Fitting a nanobody to a TOBE domain-containing protein

The site considered here, on a TOBE domain-containing protein from an unclassified Nocardioides, mixes aliphatic side chains with charged groups and exposed backbone. A binder must cover the nonpolar surface without stranding polar atoms that would otherwise bond to water. All structures and changes in binding described below come from computation, and none has been checked by experiment.

The target, possibly one domain of the full protein, is: RATGLLVTHDQSEALSLSDQVAVLRDGRLIQAGSPADVYLTPHDPELARFVGGATSLRGLAGSGRSATCALGPVTMTHPASADEVILVIRPDQVVLDPGGVEARVDEVSFYGHDAAIRLSVAGAALVARVAGPTAPAAGDHVRIGVRGAVHAYPAPVRD

The starting binder, a 118-residue nanobody, is: EVQLQESGGGLVQAGGSLRLSCAASGSTFKPTMMGWYRQAPGKQREVVAVINRTGDTNYVDSVKGRFTISRDNAKNTVYLQMNSLKPEDTAVYYCNVQLGVLVSDDEWGKGTLVTVSS

Numbering runs sequentially along each chain and follows no antibody scheme. Initially, the binder's CDR2 lies against target Leu60, Thr68 and Cys69, CDR1 against Cys69 and Ala70, and CDR3 against Leu57 and Val121. Binder framework residue Tyr37 hydrogen-bonds to target Glu84 and Arg158. Each trial edits the current lead, the best design so far.

The first trial, N52G/N58D/Y59K, alters CDR2. Binder Asn52 hydrogen-bonds to the backbone of target Cys69, Asn58 bonds to Thr68 and the Leu60 backbone, and Tyr59 grazes Leu60. The result is a large predicted loss, and no reliable complex emerges. Removing the Asn52 bond is a plausible cause, though the edits cannot be separated.

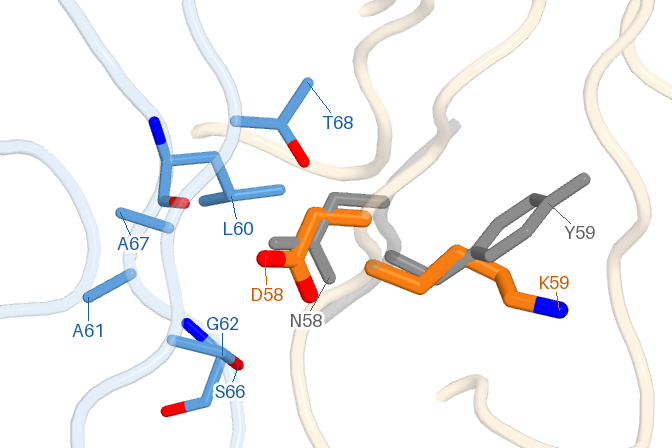
N58D and Y59K near target Leu60 and Thr68, with old side chains gray, new ones orange and target residues blue. These views use one predicted model apiece and draw its polar contacts as dashes; the text goes by what most predictions agree on, which may be fewer bonds.

Next comes M33V/D56P/D106A. The binder's Met33 rests on target Cys69 and Ala70, its Asp56 skims Thr68, Gly72 and Pro73, and its Asp106 forms a salt bridge with Arg158. This combination is predicted to weaken binding greatly. The model finds no convincing placement, so there are no contacts to explain why.

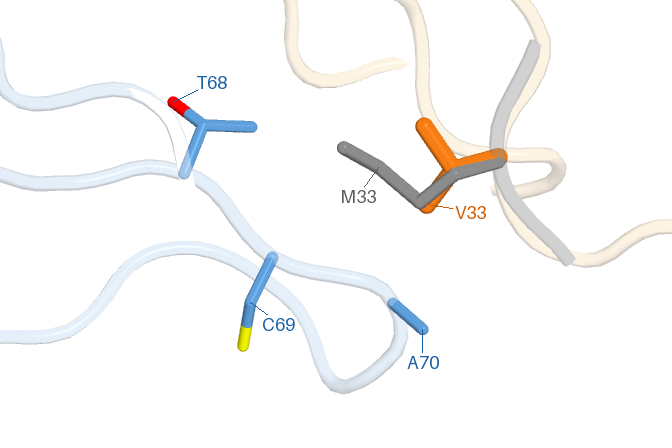
M33V, laid onto the earlier design's pose, beside target Thr68, Cys69 and Ala70.

L99A shortens a CDR3 leucine that only brushes target Ala122. The calculation is indifferent, and the edit is dropped. Alanine keeps the faint contact and binder Val103 settles against target Arg58, suggesting that the leucine contributes little.

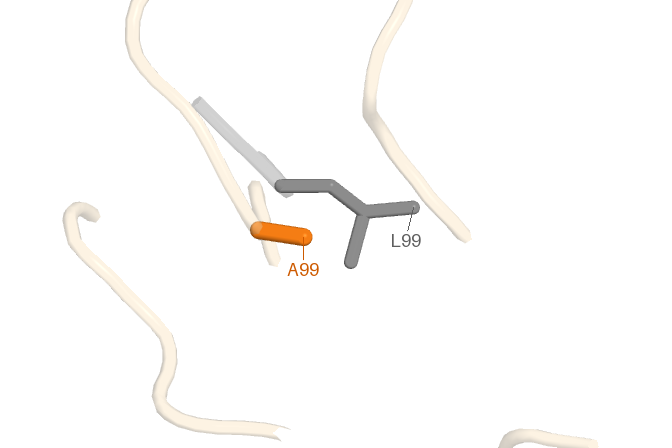
L99A, with no target residue near enough to be drawn.

In F29S/T32V/V101I, binder Phe29 has no lasting contact, Thr32 in CDR1 grazes target Ala70 and Ala122, and Val101 in CDR3 lies on target Leu57 and Val121. The variant is favored by the calculation and becomes the current lead. Ser29 stays clear, while Val32 sits firmly on target Ala70 and Ile101 extends to target Ala124. Replacing a hydroxyl with a methyl and lengthening an aliphatic chain probably both suit this nonpolar patch, but neither is tested alone.

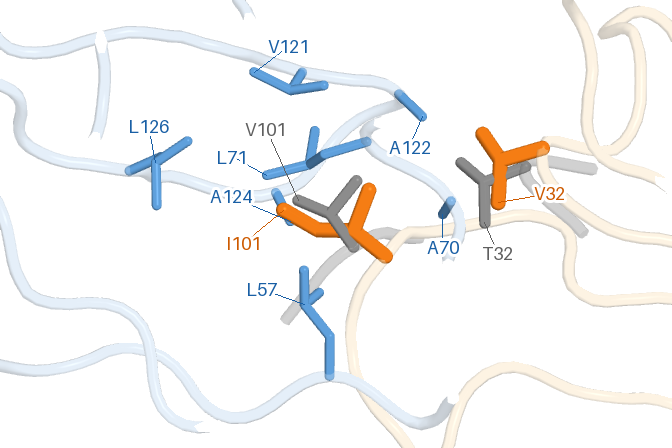
V101I and T32V among target Leu57, Ala70, Val121 and Ala124.

T54L replaces a CDR2 threonine at the fringe of target Gly100. The edit is expected to enhance affinity and is carried forward. Leucine covers the target's Gly100 and Val101, and binder Val50 gains contact with target Thr68. The longer side chain seems to bury loop surface that threonine could scarcely reach.

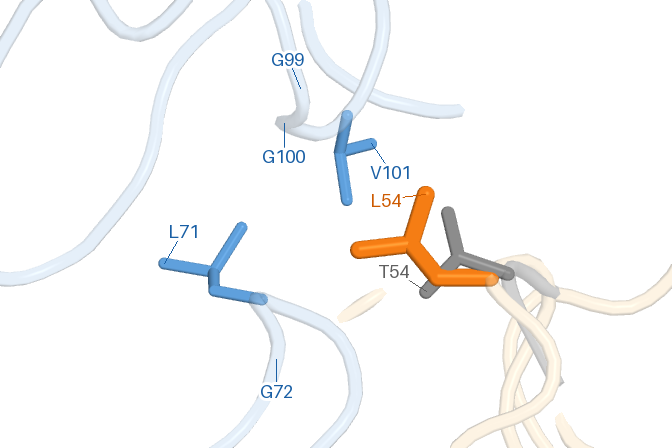
T54L beside target Gly100 and Val101.

T57I/I101L/V103P/D106E follows. In the current lead, Thr57 grazes target Thr68, Ile101 now meets Val121, Ala124 and Leu126, Val103 lies along Ser56, Leu57 and Arg58, and Asp106 pairs with Arg158. Predicted binding is essentially unchanged, so the lead stands. Binder Ile57 remains peripheral, Leu101 gives up target Leu126, and Pro103 moves to target Ile86. Glu106 keeps the salt bridge, and binder Arg45 also reaches target Arg158, so gains and losses may cancel.

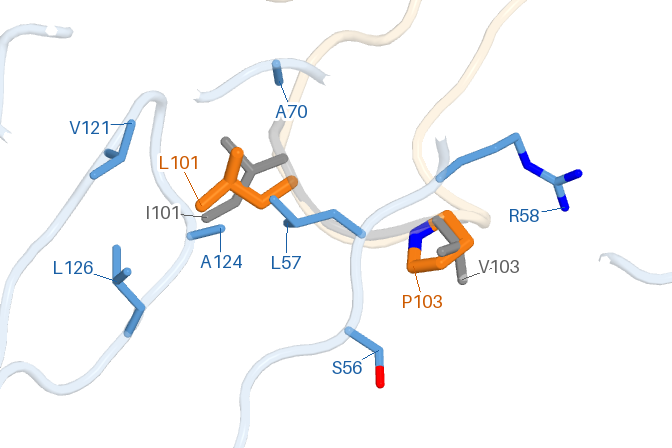
I101L and V103P with target Ser56, Leu57, Arg58, Val121, Ala124 and Leu126.

V32N/L99H/I101F/D106G changes the binder residues on target Ala70, near Ala122, on the Val121 patch and opposite Arg158, respectively. The variant ties by the score and is not retained. Asn32 adds a hydrogen bond to the target's Val121 backbone, and His99 stays marginal. Phe101 spreads onto target Thr55, Leu57, Ala70 and Leu71 and makes a backbone-to-backbone bond with Arg58, while Gly106 loses the salt bridge. That bridge thus appears dispensable, at least when other contacts grow.

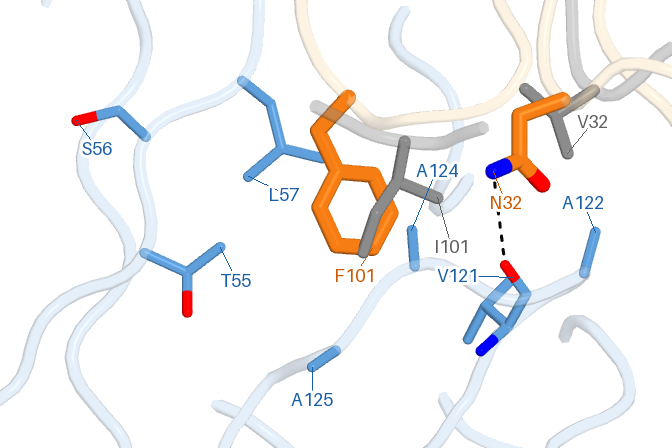
I101F and V32N near target Thr55, Leu57, Val121 and Ala124.

N58T/N96F/L102I edits the asparagine bonded to target Leu60 and Thr68, a CDR3 asparagine just within reach of Arg158, and a CDR3 leucine resting on Ala124. Neither gain nor loss is predicted, and the lead is kept. Binder Thr58 preserves the Thr68 hydrogen bond but not the one to Leu60. Phe96 lies against target Arg158 and Ile102 adds Thr55, but binder Val103 leaves target Leu57 and Arg58, perhaps offsetting the new contacts.

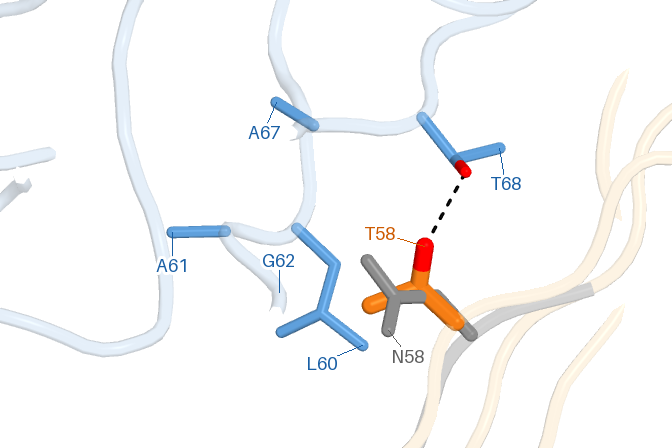
N58T beside target Leu60 and Thr68.

N52L exchanges the CDR2 amide bonded to the target's Cys69 backbone for a hydrocarbon of similar size. It is far inferior by the score. Leucine touches target Thr68 and Gly72, but the hydrogen bond disappears and binder Leu54 comes off target Gly100 and Val101. This lone edit suggests that Asn52 both satisfies a backbone polar group and positions its own loop.

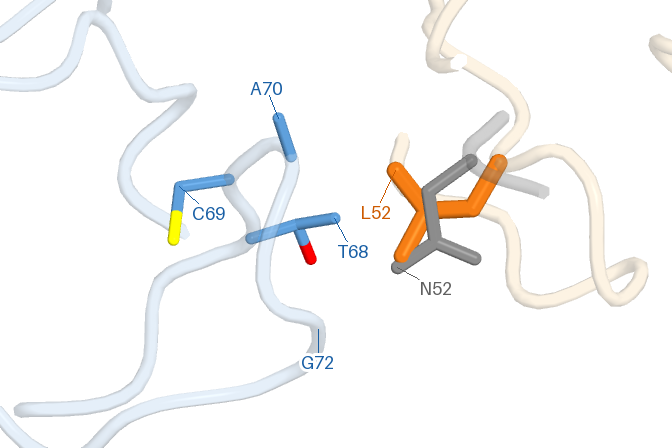
N52L among target Thr68, Cys69, Ala70 and Gly72.

In N58D/Q98E/V103L, binder Asn58 starts on target Leu60 and Thr68, Gln98 in CDR3 brushes target Arg58, and Val103 lines the Ser56 to Arg58 strand. Expected affinity holds level, and the edits are set aside. Asp58 keeps the Thr68 hydrogen bond, Glu98 forms a salt bridge with target Arg158, and Leu103 adds Ile86. The new ion pair may barely repay the cost of shedding water. Aspartate at binder position 58 appears tolerable, which points to the other edits in the first trial.

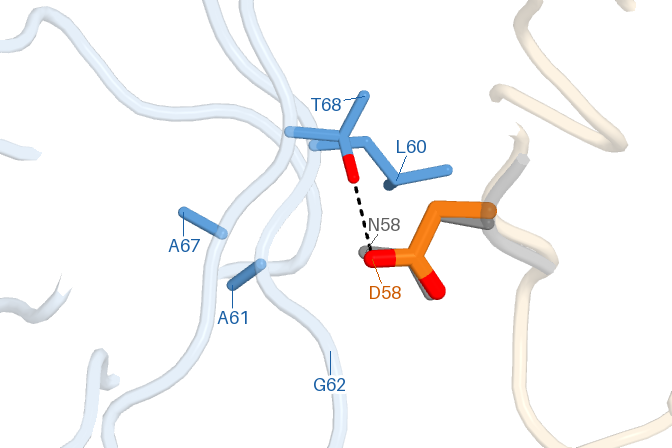
N58D near target Leu60, Gly62 and Thr68.

M33L/M34T/N58D/G100S pairs the same edit at the Leu60 and Thr68 contact with others. Binder Met33 covers target Cys69 and Ala70, Met34 has no stable contact, and the binder's Gly100 skirts target Ala122. There is a predicted gain, and this variant becomes the current lead. Leu33 retains only Cys69, Thr34 stays off the target, Asp58 still bonds to Thr68, and Ser100 also grazes Ala124. Framework Val47 gains target Asp83. These small shifts do not clearly explain the result.

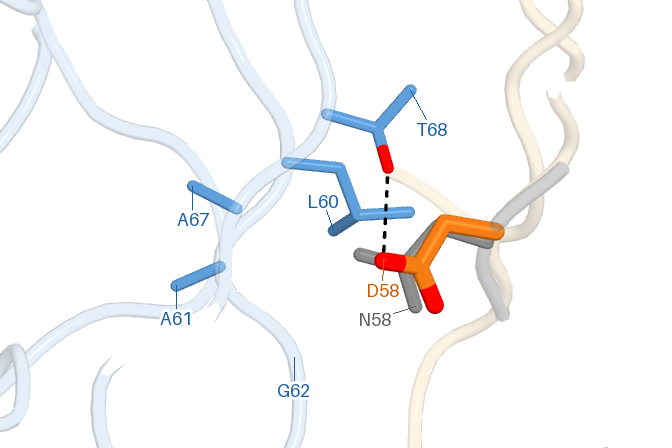
N58D with target Leu60, Ala67 and Thr68.

D58V replaces the binder aspartate that touches target Leu60 and bonds to Thr68. The edit is expected to reduce affinity and is discarded. Valine touches both residues but cannot make the hydrogen bond, and binder Val47 and Val50 lose target Asp83 and Thr68, respectively. Binder Glu46 no longer sits near the like-charged Asp83, but that relief seems not to compensate. The Thr68 hydroxyl probably needs a polar partner.

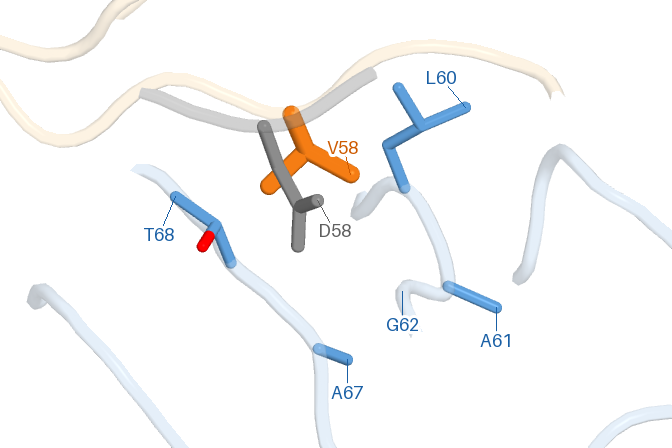
D58V facing target Leu60 and Thr68.

V32L/D56N/D58E/L102S alters the binder's contact with target Ala70, its light touch near Pro73, its bond to Thr68 and its packing on Ala124. The calculation rates it about equal, leaving the lead in place. Leu32 shifts to target Val121 and Ala122, Asn56 stays peripheral, and Ser102 loses contact. Glu58 adds target Ala61 and Gly62 while still bonding to Thr68, consistent with that bond mattering more than chain length.

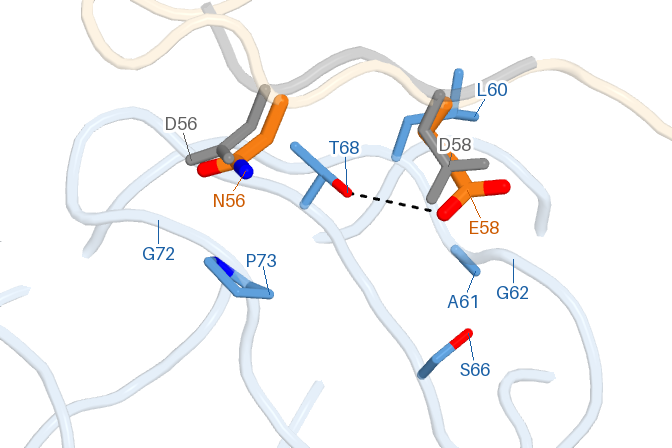
D58E and D56N near target Leu60, Gly62, Thr68 and Pro73.

In L33W/N52T/D56W/N96Q, binder Leu33 and Asn52 both engage target Cys69, while Asp56 and Asn96 lie lightly against the Pro73 region and Arg158. The set is strongly disfavored by the calculation. The nanobody shifts, with Trp33 landing on target Leu29, Trp56 grazing Leu5, and Thr52 and Gln96 making no lasting contact. Two bulky rings and the lost backbone bond may together dislodge it.

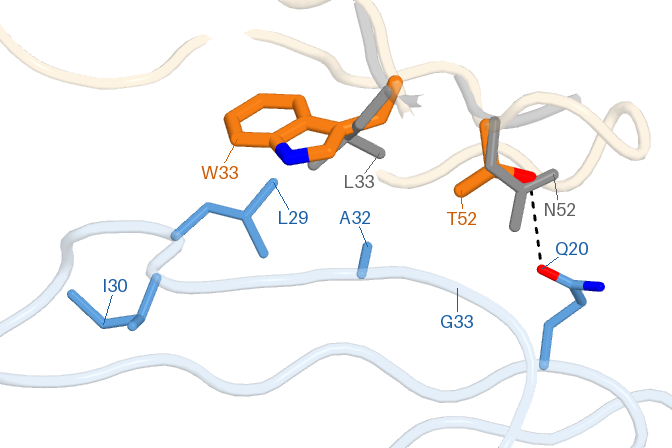
L33W and N52T, with the old binder laid onto the new pose, near target Gln20, Leu29 and Ile30.

K30N changes a CDR1 lysine with no persistent target contact. Predicted binding scarcely moves, and the edit is not adopted. Asparagine also stays clear, as might be expected outside the interface.

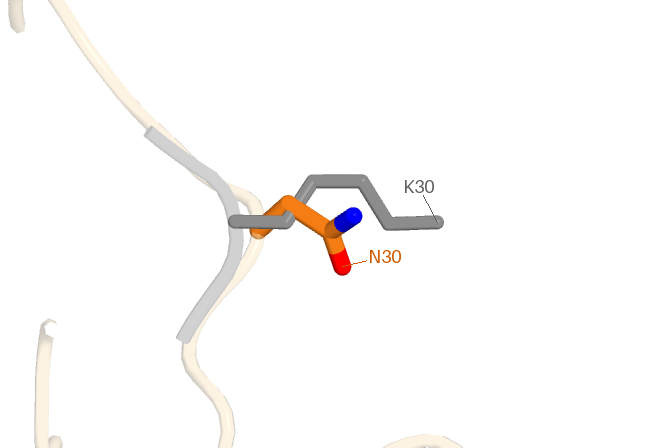
K30N, with no target residue close enough to appear.

V50D/N52I/T57V/D58Q reworks CDR2, where Val50 lies on target Leu60 and Thr68, Asn52 and Asp58 bond to Cys69 and Thr68, and Thr57 grazes Thr68. A large loss is predicted, with no trustworthy pose. Removing Asn52 could suffice, and placing a carboxylate against target Leu60 may add a penalty.

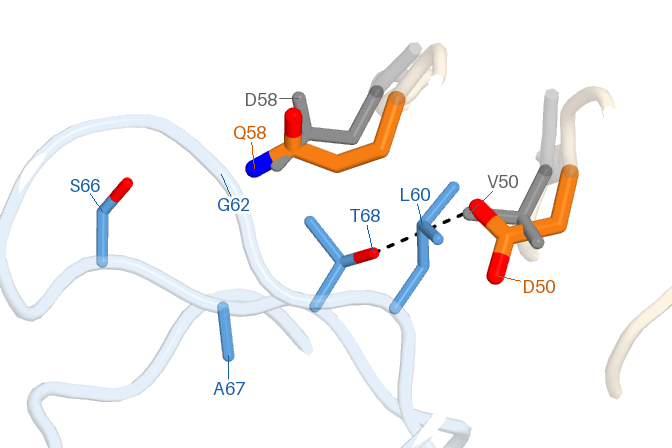
D58Q and V50D beside target Leu60 and Thr68.

The best design overall therefore carries F29S/T32V/M33L/M34T/T54L/N58D/G100S/V101I. It is far superior to the start by the score, and its interface is modelled with confidence.

Its sequence is: EVQLQESGGGLVQAGGSLRLSCAASGSTSKPVLTGWYRQAPGKQREVVAVINRLGDTDYVDSVKGRFTISRDNAKNTVYLQMNSLKPEDTAVYYCNVQLSILVSDDEWGKGTLVTVSS

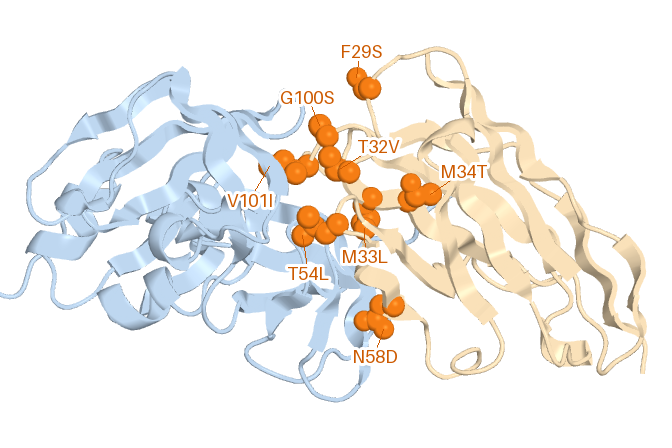
The final complex, with the target pale blue, the binder pale orange and side chains that differ from the start as orange spheres.

The predictions favor a polar core in CDR2 flanked by nonpolar packing. Binder position 52 is best left as asparagine, bonded to the target's Cys69 backbone, since every variant replacing it suffers a large predicted loss. Position 58 needs a hydrogen-bonding partner for target Thr68, a role that Asn, Asp, Thr and Glu can each fill. Leucine at binder position 54 is favored over the target's Gly100 and Val101. Aliphatic residues at binder positions 32, 33, 50, 101 and 103 suit target Ala70, Cys69, Leu60, Val121 and Leu57, respectively, though their individual contributions remain uncertain.

Binder Tyr37, Asp106 and Trp108 surround target Arg158, but variants adding contacts there bring no net predicted gain. The calculations argue most clearly against purely nonpolar side chains at binder positions 52 and 58. More tentatively, because these edits come only in combination, they discourage charge at 50, tryptophan at 33, and proline or tryptophan at 56.